User: How does this starting nanobody sit on its target, a NUDIX hydrolase from Criibacterium bergeronii?

Target: MTTEDYKNETMEPVISEKKIYTGKYISLKVQTVEKSSGYTQREIITHPGTLCLILLTDENKLVMNRIYRKAAETFSLEVLSRQVRASESYFDTIINEAQKNLGYEVIDLTPIYNNYASINYSTEKVYTFIAKGKKIKDVVAPFDVQILEVGLDELLDDKYSREIIDSKTVLAINYLKSNKDNF

Nanobody: EVQLVESGGGLVQPGGSLRLSCAASGRTDDVISMGWYRQAPGKGRELVAGINRDSDLTGYADSVKGRFTISRDNAKNTLYLQMNSLRPEDTAVYYCAFFLADDDGDEDFYDVYWGQGTLVTVSS

The two are predicted to dock like this:
């Protein structure tokens, strides 16, 4: 048995695939895969990925968006994020969007995490970065988006903590708590 | 591209009413959010009222709640602002804004398009 044979034995080879839905951002497919015990089906959501930015001001306040999320039918207080776009590098994408939609210059942009969002059924990877931000202009956001600078201690207040319902935001806040002395 | 034309501004006495219209043309299928904004002299543009693509969520500035109503006619691609019980502090240039998904169709990112504005003056 070669290294190639060992790898194939553990990979669940795809026998067939059926695309159920293809949307603007996600697609749903069902694969029939081979296991040592027979065949099974895997339901897979394909997603291009998410860039996530922990942006801290000179006063060590976290730049956040308060956004209406249709899937949850409520407002969510989140760290900054955007969908991965194949046409740009991740660094350029973050820098450009922070300036365009938020009015911040991004300084010392550093990757810190690379994880799946919901690994059981989704290809969505979340790429998390940290940076310092300097406000360079005012911007106008949609009415259901509010751009906030929130102090790290203020995140404990009920008015903010009740709206922390997003997994990448929970992860970001816990990263900041664990590394408090470095910021 | 989206082109926006506001109308309905004018001079009105305190307590009066006006209805603003914003006719949209061009690439309107990618609209994710719309709103009315206003700018008084020496101030930045501020949100007055907003409505999402599906018209199932609206928002208002505290200063206009209960007096202003945003609405939309999808068949005519037109956004409205009904302004009742007008006050002198409502005097401003009113702008409509449409937020469109990026060229790649990513709804988390947007371009904003503005009309040229319509003046509302509330004075005795």
């Amino acid at each position: 048995m070669t290294t190639e044979d060992y790898k194939n034995e553990t990979m669940e080879p795809v026998i067939s695939e059926k695309k159920i839905y293809t949307g603007k951002y996600i697609s749903l497919k069902v694969q029939t895969v081979e296991k040592s015990s027979g065949y099974t089906q895997r339901e897979i959501i394909t997603h291009p990925g998410t860039l996530c930015l922990i942006l801290l001001t000179d006063e060590n306040k976290l730049v956040m968006n308060r956004i209406y999320r249709k899937a949850a039918e409520t407002f969510s207080l989140e760290v900054l994020s955007r969908q991965v776009r194949a046409s740009e590098s991740y660094f350029d994408t973050i820098i450009n969007e922070a300036q365009k939609n938020l009015g911040y210059e991004v300084i010392d942009l550093t990757p810190i995490y690379n994880n799946y969002a919901s690994i059981n059924y989704s290809t969505e990877k979340v790429y998390t970065f940290i940076a310092k931000g300097k406000k360079i202009k005012d911007v106008v956001a949609p009415f259901d988006v509010q751009i906030l600078e929130v102090g790290l201690d203020e995140l404990l207040d009920d008015k903010y903590s009740r709206e922390i319902i997003d997994s990448k935001t929970v992860l970001a806040i816990n990263y900041l708590k664990s590394n408090k002395d470095n910021f | 591209e989206v082109q926006l034309v506001e109308s309905g501004g004018g001079l009105v006495q305190p307590g009066g009413s006006l209805r603003l219209s914003c006719a949209a043309s061009g690439r309107t299928d990618d609209v994710i959010s719309m709103g009315w904004y206003r700018q008084a002299p020496g101030k930045g543009r501020e949100l007055v009222a907003g409505i999402n693509r599906d018209s199932d969520l609206t928002g208002y500035a505290d200063s206009v709640k209960g007096r202003f109503t945003i609405s939309r006619d999808n068949a005519k691609n037109t956004l409205y602002l009904q302004m009742n019980s007008l006050r002198p502090e409502d005097t401003a240039v009113y702008y409509c804004a449409f937020f469109l998904a990026d060229d790649d169709g990513d709804e988390d990112f947007y371009d904003v398009y503005w009309g040229q504005g319509t003046l509302v003056t509330v004075s005795s």

Model: Its Tyr37, Leu47, Asn52, Leu57, Phe99 and Trp114 gather around the target's loop from Val140 to Phe143. Its acidic CDR3 forms salt bridges with the target's Arg69, Arg85 and Lys100. Numbering is sequential along each chain, with no antibody scheme. All structures and binding effects here come from computed models, not measurements.

User: In CDR2, Gly50 only grazes the target's Phe143. Should p.Gly50Ile count as a downgrade?

Model: Yes, a predicted downgrade. Ile50 packs against the target's Pro142 and Phe143, but the binder's Leu47 loses Phe143 and its Tyr37 loses a hydrogen bond to target Ala141. The added bulk probably unseats the loop.

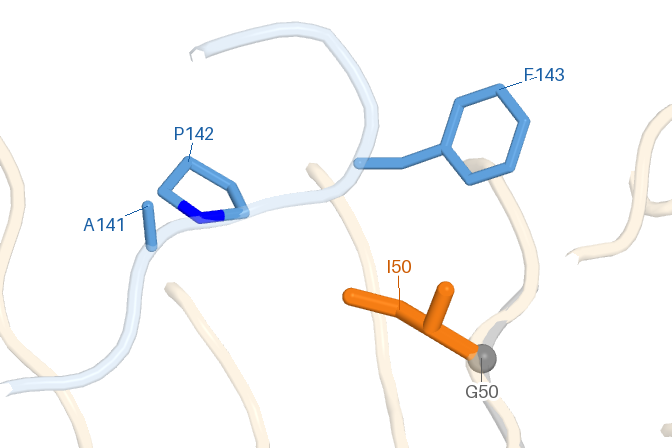
Close-up of p.Gly50Ile near target Pro142 and Phe143, with the old side chain gray, the new one orange and target residues blue. In every panel, a dashed line is a polar contact in that particular model; the discussion ignores those that don't recur across predictions.

User: In CDR3, Asp104 forms a salt bridge with the target's Arg85. Would p.Asp104Glu strengthen binding?

Model: No, predicted binding stays about the same. The longer Glu104 touches Arg85 without the bridge, so that pairing seems dispensable here.

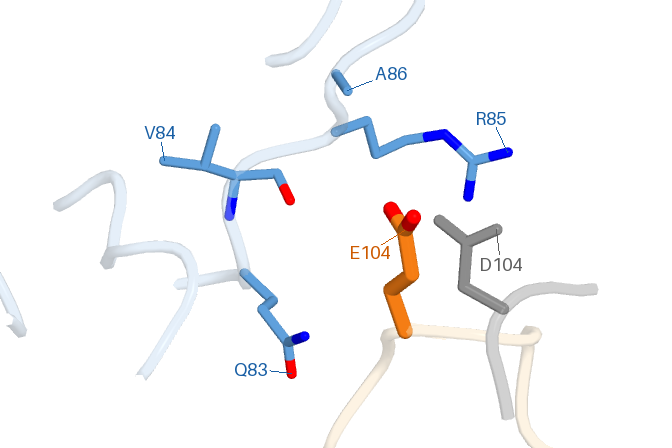
Close-up of p.Asp104Glu near target Gln83 and Arg85.

User: Asp106, also in CDR3, rests against the target's Gln83. Does p.Asp106Thr leave binding unchanged?

Model: Yes, essentially unchanged in the model. The pose shifts, and Thr106 hydrogen-bonds to target Arg69 while the binder's Asp104 loses its salt bridge. Gains and losses may cancel.

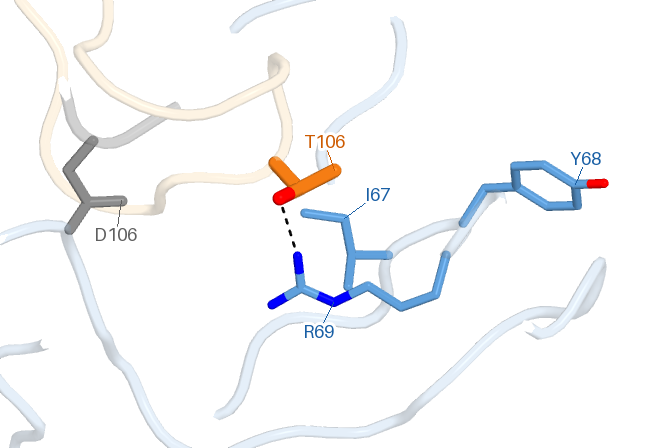
Close-up of p.Asp106Thr near target Ile67, Tyr68 and Arg69.

User: In CDR3, Phe99 covers target Val140, Ala141 and Pro142, while Glu107 touches target Tyr25 and bonds to it through the backbone. Rate p.Phe99Ile with p.Glu107Val: helps, hurts or neutral?

Model: The pair is predicted to hurt. In a shifted pose, Ile99 keeps only Pro142, and Val107 moves to target Ile67 and Val145. Lost anchoring may be responsible, but this design cannot separate the changes.

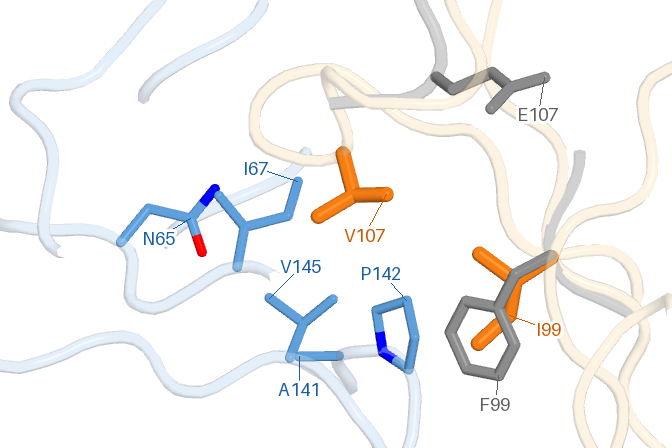
Close-up of p.Phe99Ile and p.Glu107Val near target Ile67, Pro142 and Val145.

User: Leu57 in CDR2 touches target Phe143. Tyr110 in CDR3 lies against target Asn101 and Pro142, with a backbone hydrogen bond to Asn101. Is binding worse after p.Leu57Asn with p.Tyr110Lys?

Model: No, it is predicted to be similar. Although the pose shifts, Asn57 still meets Phe143, and Lys110 keeps Pro142 and the backbone bond. Neither original side chain appears essential.

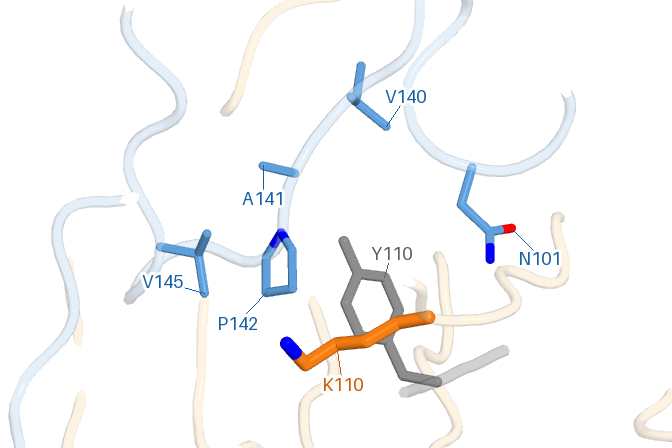
Close-up of p.Tyr110Lys near target Asn101 and Pro142.

User: Back to Phe99, on the target's Val140 to Pro142. Is p.Phe99Ile alone a downgrade?

Model: No, the model makes it a lateral move. Ile99 retains Ala141 and Pro142, so a smaller hydrophobic group seems sufficient. The earlier loss therefore points to p.Glu107Val or to the combination.

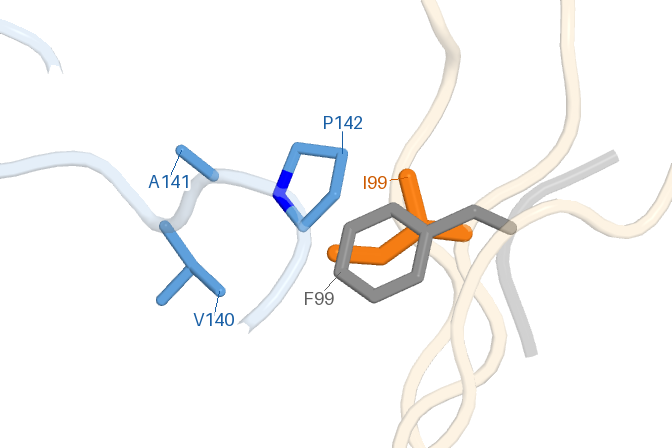
Close-up of p.Phe99Ile near target Val140, Ala141 and Pro142.

User: Asp108 in CDR3 pairs with the target's Arg69. Would binding get stronger with p.Asp108Tyr?

Model: No, it is expected to stay about level. The pose shifts and Tyr108 settles against target Asn65, Leu80 and Ser81, perhaps offsetting the lost salt bridge.

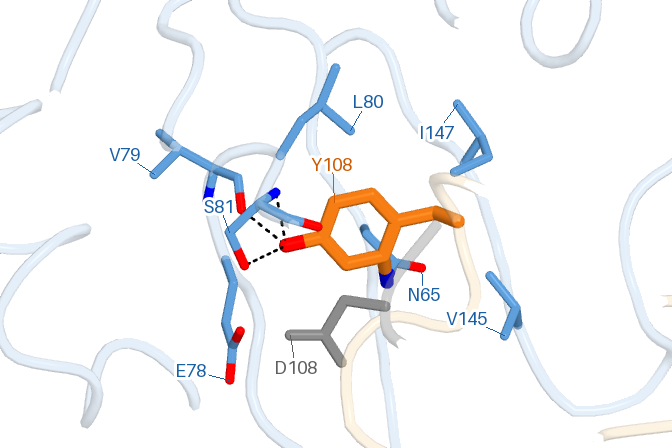
Close-up of p.Asp108Tyr near target Asn65, Leu80 and Ser81.

User: Again, Leu57 touches target Phe143, and Tyr110 touches target Asn101 and Pro142. Does p.Leu57Val with p.Tyr110Leu leave binding unchanged?

Model: Yes, the prediction hardly moves. Val57 keeps Phe143, while Leu110 only brushes its partners. The binder's Phe109 picks up target Asn101 and Leu102, which may compensate.

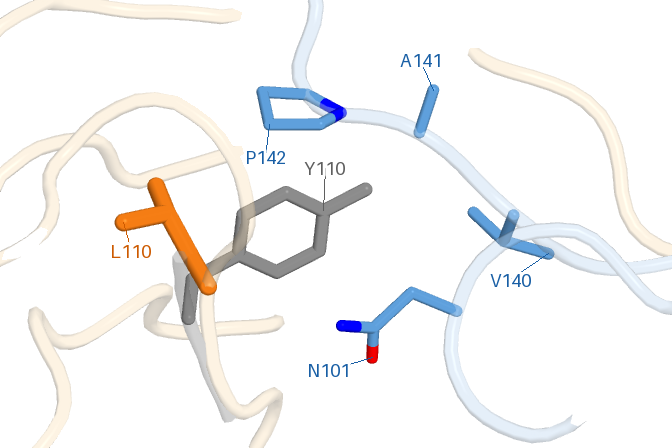
Close-up of p.Tyr110Leu near target Asn101 and Pro142.

User: Asp106 touches target Gln83, and Phe109 in CDR3 lies against target Ser81, Arg82 and Glu97. How does p.Asp106Tyr with p.Phe109Ser rate?

Model: It is predicted to help, and this design becomes the parent. Tyr106 meets target Tyr25, Ser109 hydrogen-bonds to Arg82 and Glu97, and the binder's Asp102 gains a bridge to target Lys100. A hydroxyl plausibly suits those charged neighbors better than a phenyl ring, though neither change is isolated.

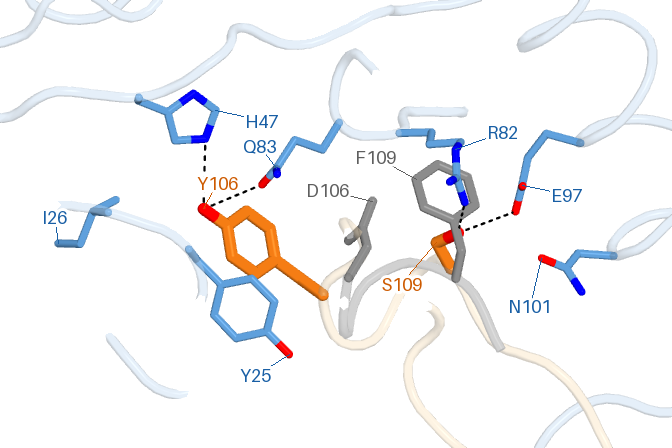
Close-up of p.Asp106Tyr and p.Phe109Ser near target Tyr25, Arg82 and Glu97.

User: Asp102 in CDR3 now bridges target Arg82 and Lys100, but sits near the like-charged Glu97. Is binding worse after p.Asp102Tyr?

Model: Yes, predicted binding is worse. Tyr102 merely lies against target Arg85. The salt bridges were probably worth more than relief from the repulsion.

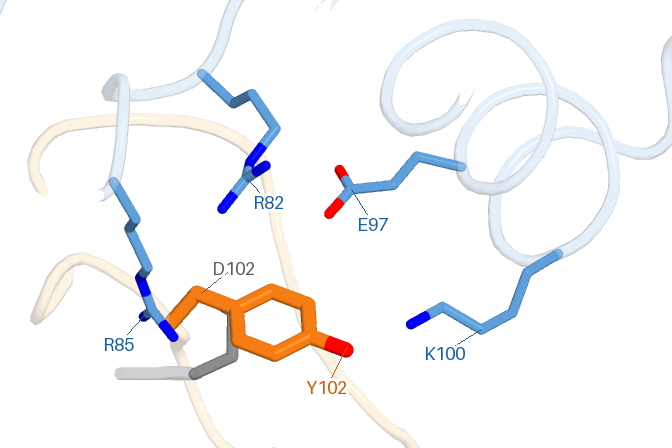
Close-up of p.Asp102Tyr near target Arg82, Arg85, Glu97 and Lys100.

User: Tyr110 contacts target Asn101 and Pro142, and its backbone bonds to target Lys100 and Asn101. Is p.Tyr110Arg a downgrade?

Model: No, a predicted upgrade, and the parent now carries it. Arg110 keeps Pro142 and forms a salt bridge with target Asp144, the likely source of the gain. Lysine made no such bridge in its earlier setting, so positive charge alone may not suffice.

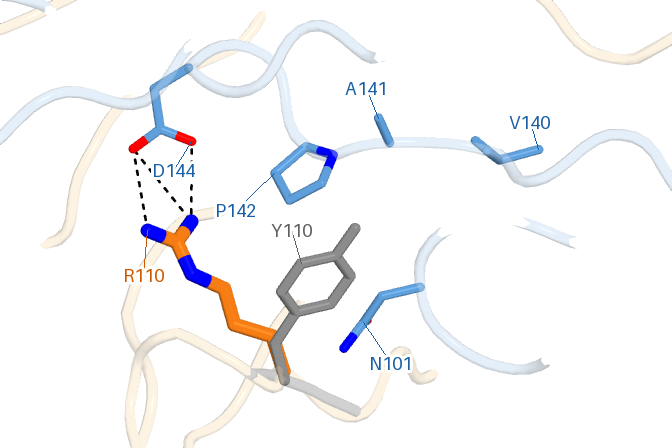
Close-up of p.Tyr110Arg near target Pro142 and Asp144.

User: Asp104 now bridges both Arg82 and Arg85 of the target. Would p.Asp104Tyr make binding stronger?

Model: No, it is predicted to weaken. Tyr104 touches Arg85 but forms neither bridge. Since glutamate was tolerated earlier, negative charge near these arginines may matter more than a particular pairing.

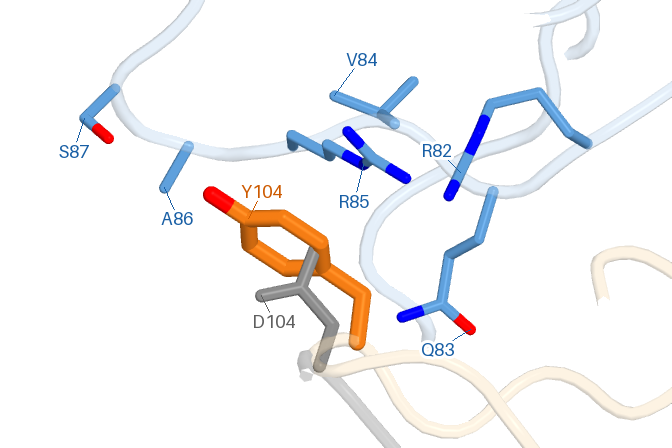
Close-up of p.Asp104Tyr near target Arg82 and Arg85.

User: Its neighbor Asp103 makes only slight contact with target Arg85. Does p.Asp103Glu leave binding unchanged?

Model: Yes, much the same by prediction, so the parent stays. Glu103 reaches Arg85 for a salt bridge, but an exposed ion pair may add little, and other contacts reshuffle.

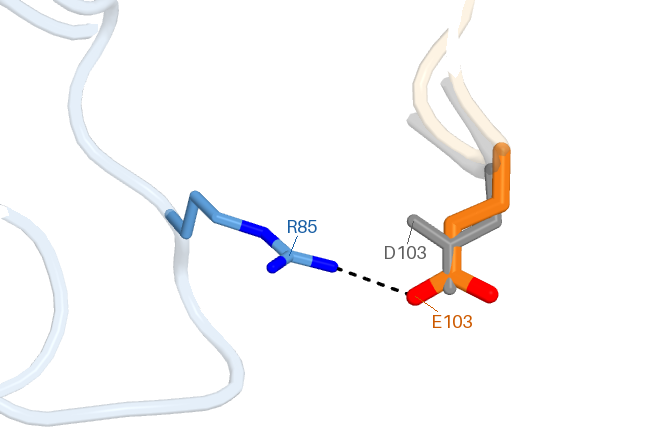
Close-up of p.Asp103Glu near target Arg85.

User: In this parent, Asp108 touches target Ile67 and bridges Arg69. Does p.Asp108Tyr help, hurt or do neither here?

Model: It hurts in the model. Tyr108 finds target Leu80, Ser81, Glu97, Asn101 and Leu102, but the pose shifts, and the bridges from Asp108 to target Arg69 and from Asp104 to target Arg82 disappear. The same change was neutral before, so its cost seems to depend on the surrounding loop.

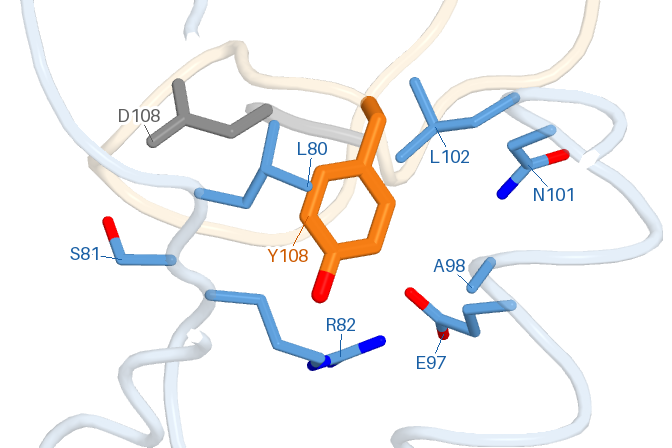
Close-up of p.Asp108Tyr near target Leu80, Ser81, Glu97 and Asn101.

User: Ser33 in CDR1 lies against target Phe143, which Ile51 in CDR2 scarcely reaches. Is binding worse with p.Ser33Leu and p.Ile51Thr?

Model: Yes, it is predicted to be far worse. Leu33 spreads over target Pro142, Phe143 and Asp144, Thr51 stays marginal, and the binder's Asn52 loses Phe143. Leucine may crowd the site, or threonine may weaken the nanobody's own packing; either could contribute.

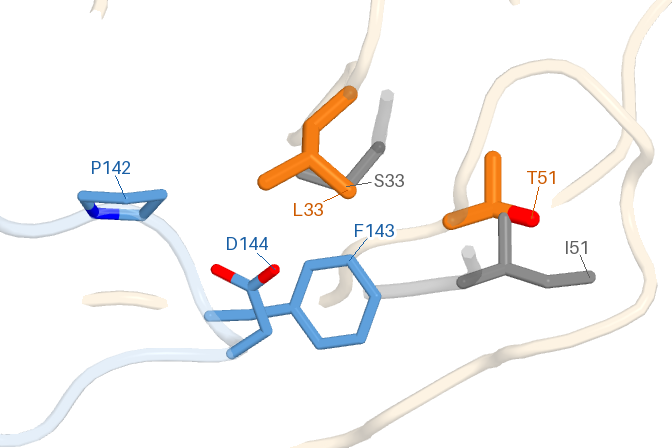
Close-up of p.Ser33Leu and p.Ile51Thr near target Pro142, Phe143 and Asp144.

User: In CDR3, the Gly105 backbone bonds to target Tyr25, and Asp111 pairs with target Lys100. Is p.Gly105Glu with p.Asp111Ile a downgrade?

Model: Yes, a computed downgrade. Glu105 keeps the Tyr25 bond and engages target Arg82 and Gln83, but the binder's Asp104 loses Arg82, and Ile111 has no lasting partner. One bridge seems merely swapped and another forfeited, though the changes are not separated.

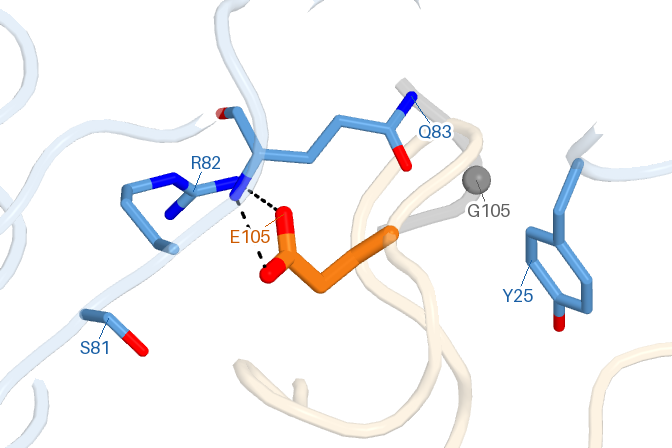
Close-up of p.Gly105Glu near target Tyr25, Arg82 and Gln83.

User: Tyr106 lies against target Tyr25, Arg82 and Gln83. Would p.Tyr106Asp strengthen binding?

Model: Yes, it is predicted to, and this becomes the parent. The restored aspartate bridges Arg82 and hydrogen-bonds to the Gln83 backbone, apparently suiting this basic patch better than a ring. That suggests Ser109 drove the earlier joint gain.

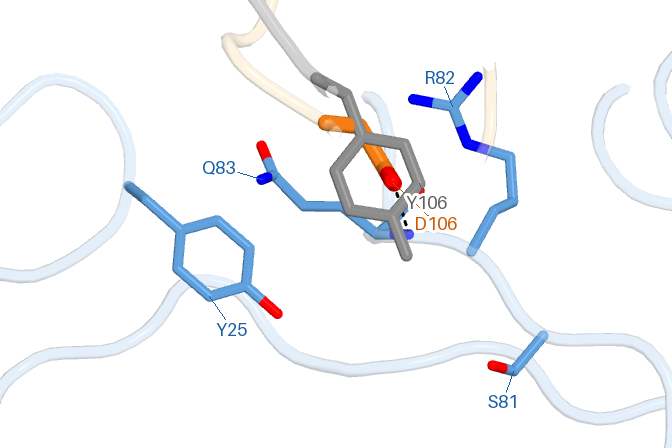
Close-up of p.Tyr106Asp near target Tyr25, Arg82 and Gln83.

User: Ser109 hydrogen-bonds to target Arg82, Glu97 and Lys100. Does p.Ser109Tyr leave binding unchanged?

Model: No, predicted binding falls sharply. Tyr109 contacts target Ser81, Arg82 and Asn101 and bonds to the Ser81 backbone, but serine's network is gone. As with phenylalanine, a ring probably fits this polar site poorly.

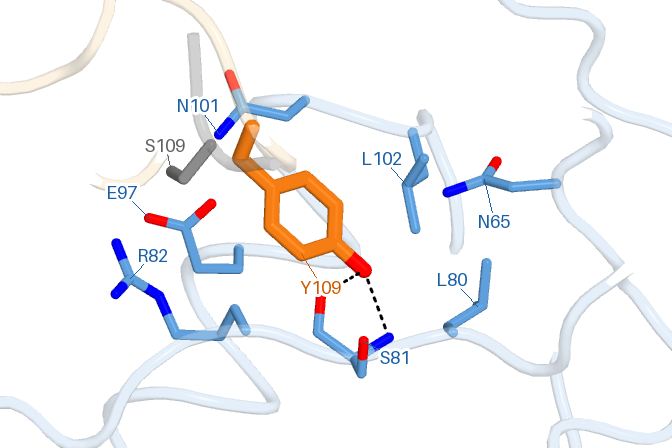
Close-up of p.Ser109Tyr near target Ser81, Arg82, Glu97 and Asn101.

User: Which design is best overall?

Model: The parent with Asp106 restored. It differs from the start only by p.Phe109Ser and p.Tyr110Arg, yet is predicted to bind far better, with a confidently modelled interface.

Its sequence is: EVQLVESGGGLVQPGGSLRLSCAASGRTDDVISMGWYRQAPGKGRELVAGINRDSDLTGYADSVKGRFTISRDNAKNTLYLQMNSLRPEDTAVYYCAFFLADDDGDEDSRDVYWGQGTLVTVSS

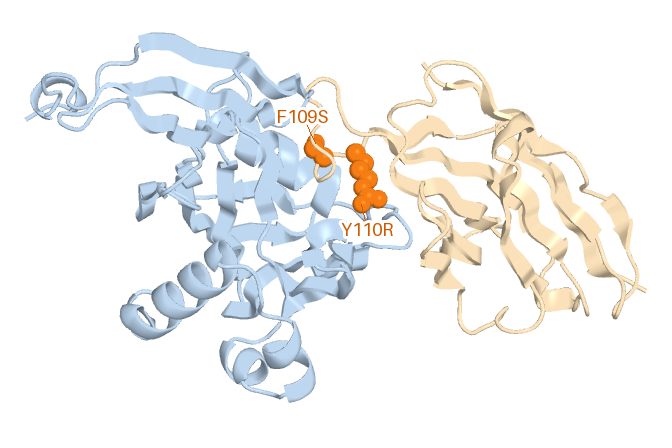
The whole final complex, with the target pale blue, the binder pale orange and side chains that differ from the start as orange spheres.

User: What does this target want from a binder?

Model: The predictions favor an acidic CDR3 facing the target's basic residues: Asp102, Asp104 and Asp106 around Arg82 and Arg85, Asp108 at Arg69, and Asp111 at Lys100. They favor a small polar Ser109 among the target's Arg82, Glu97 and Lys100, and Arg110 reaching past target Pro142 to Asp144.

The target's loop from Val140 to Phe143 is held by the binder's Tyr37, Leu47, Asn52, Leu57, Phe99 and Trp114, with some freedom at positions 57 and 99. The models argue against bulk at binder position 50 and, less certainly, 33, against a ring at 109, and against replacing the aspartates around Arg82 with tyrosine. Extra packing often brings no predicted gain when it displaces well-placed polar contacts.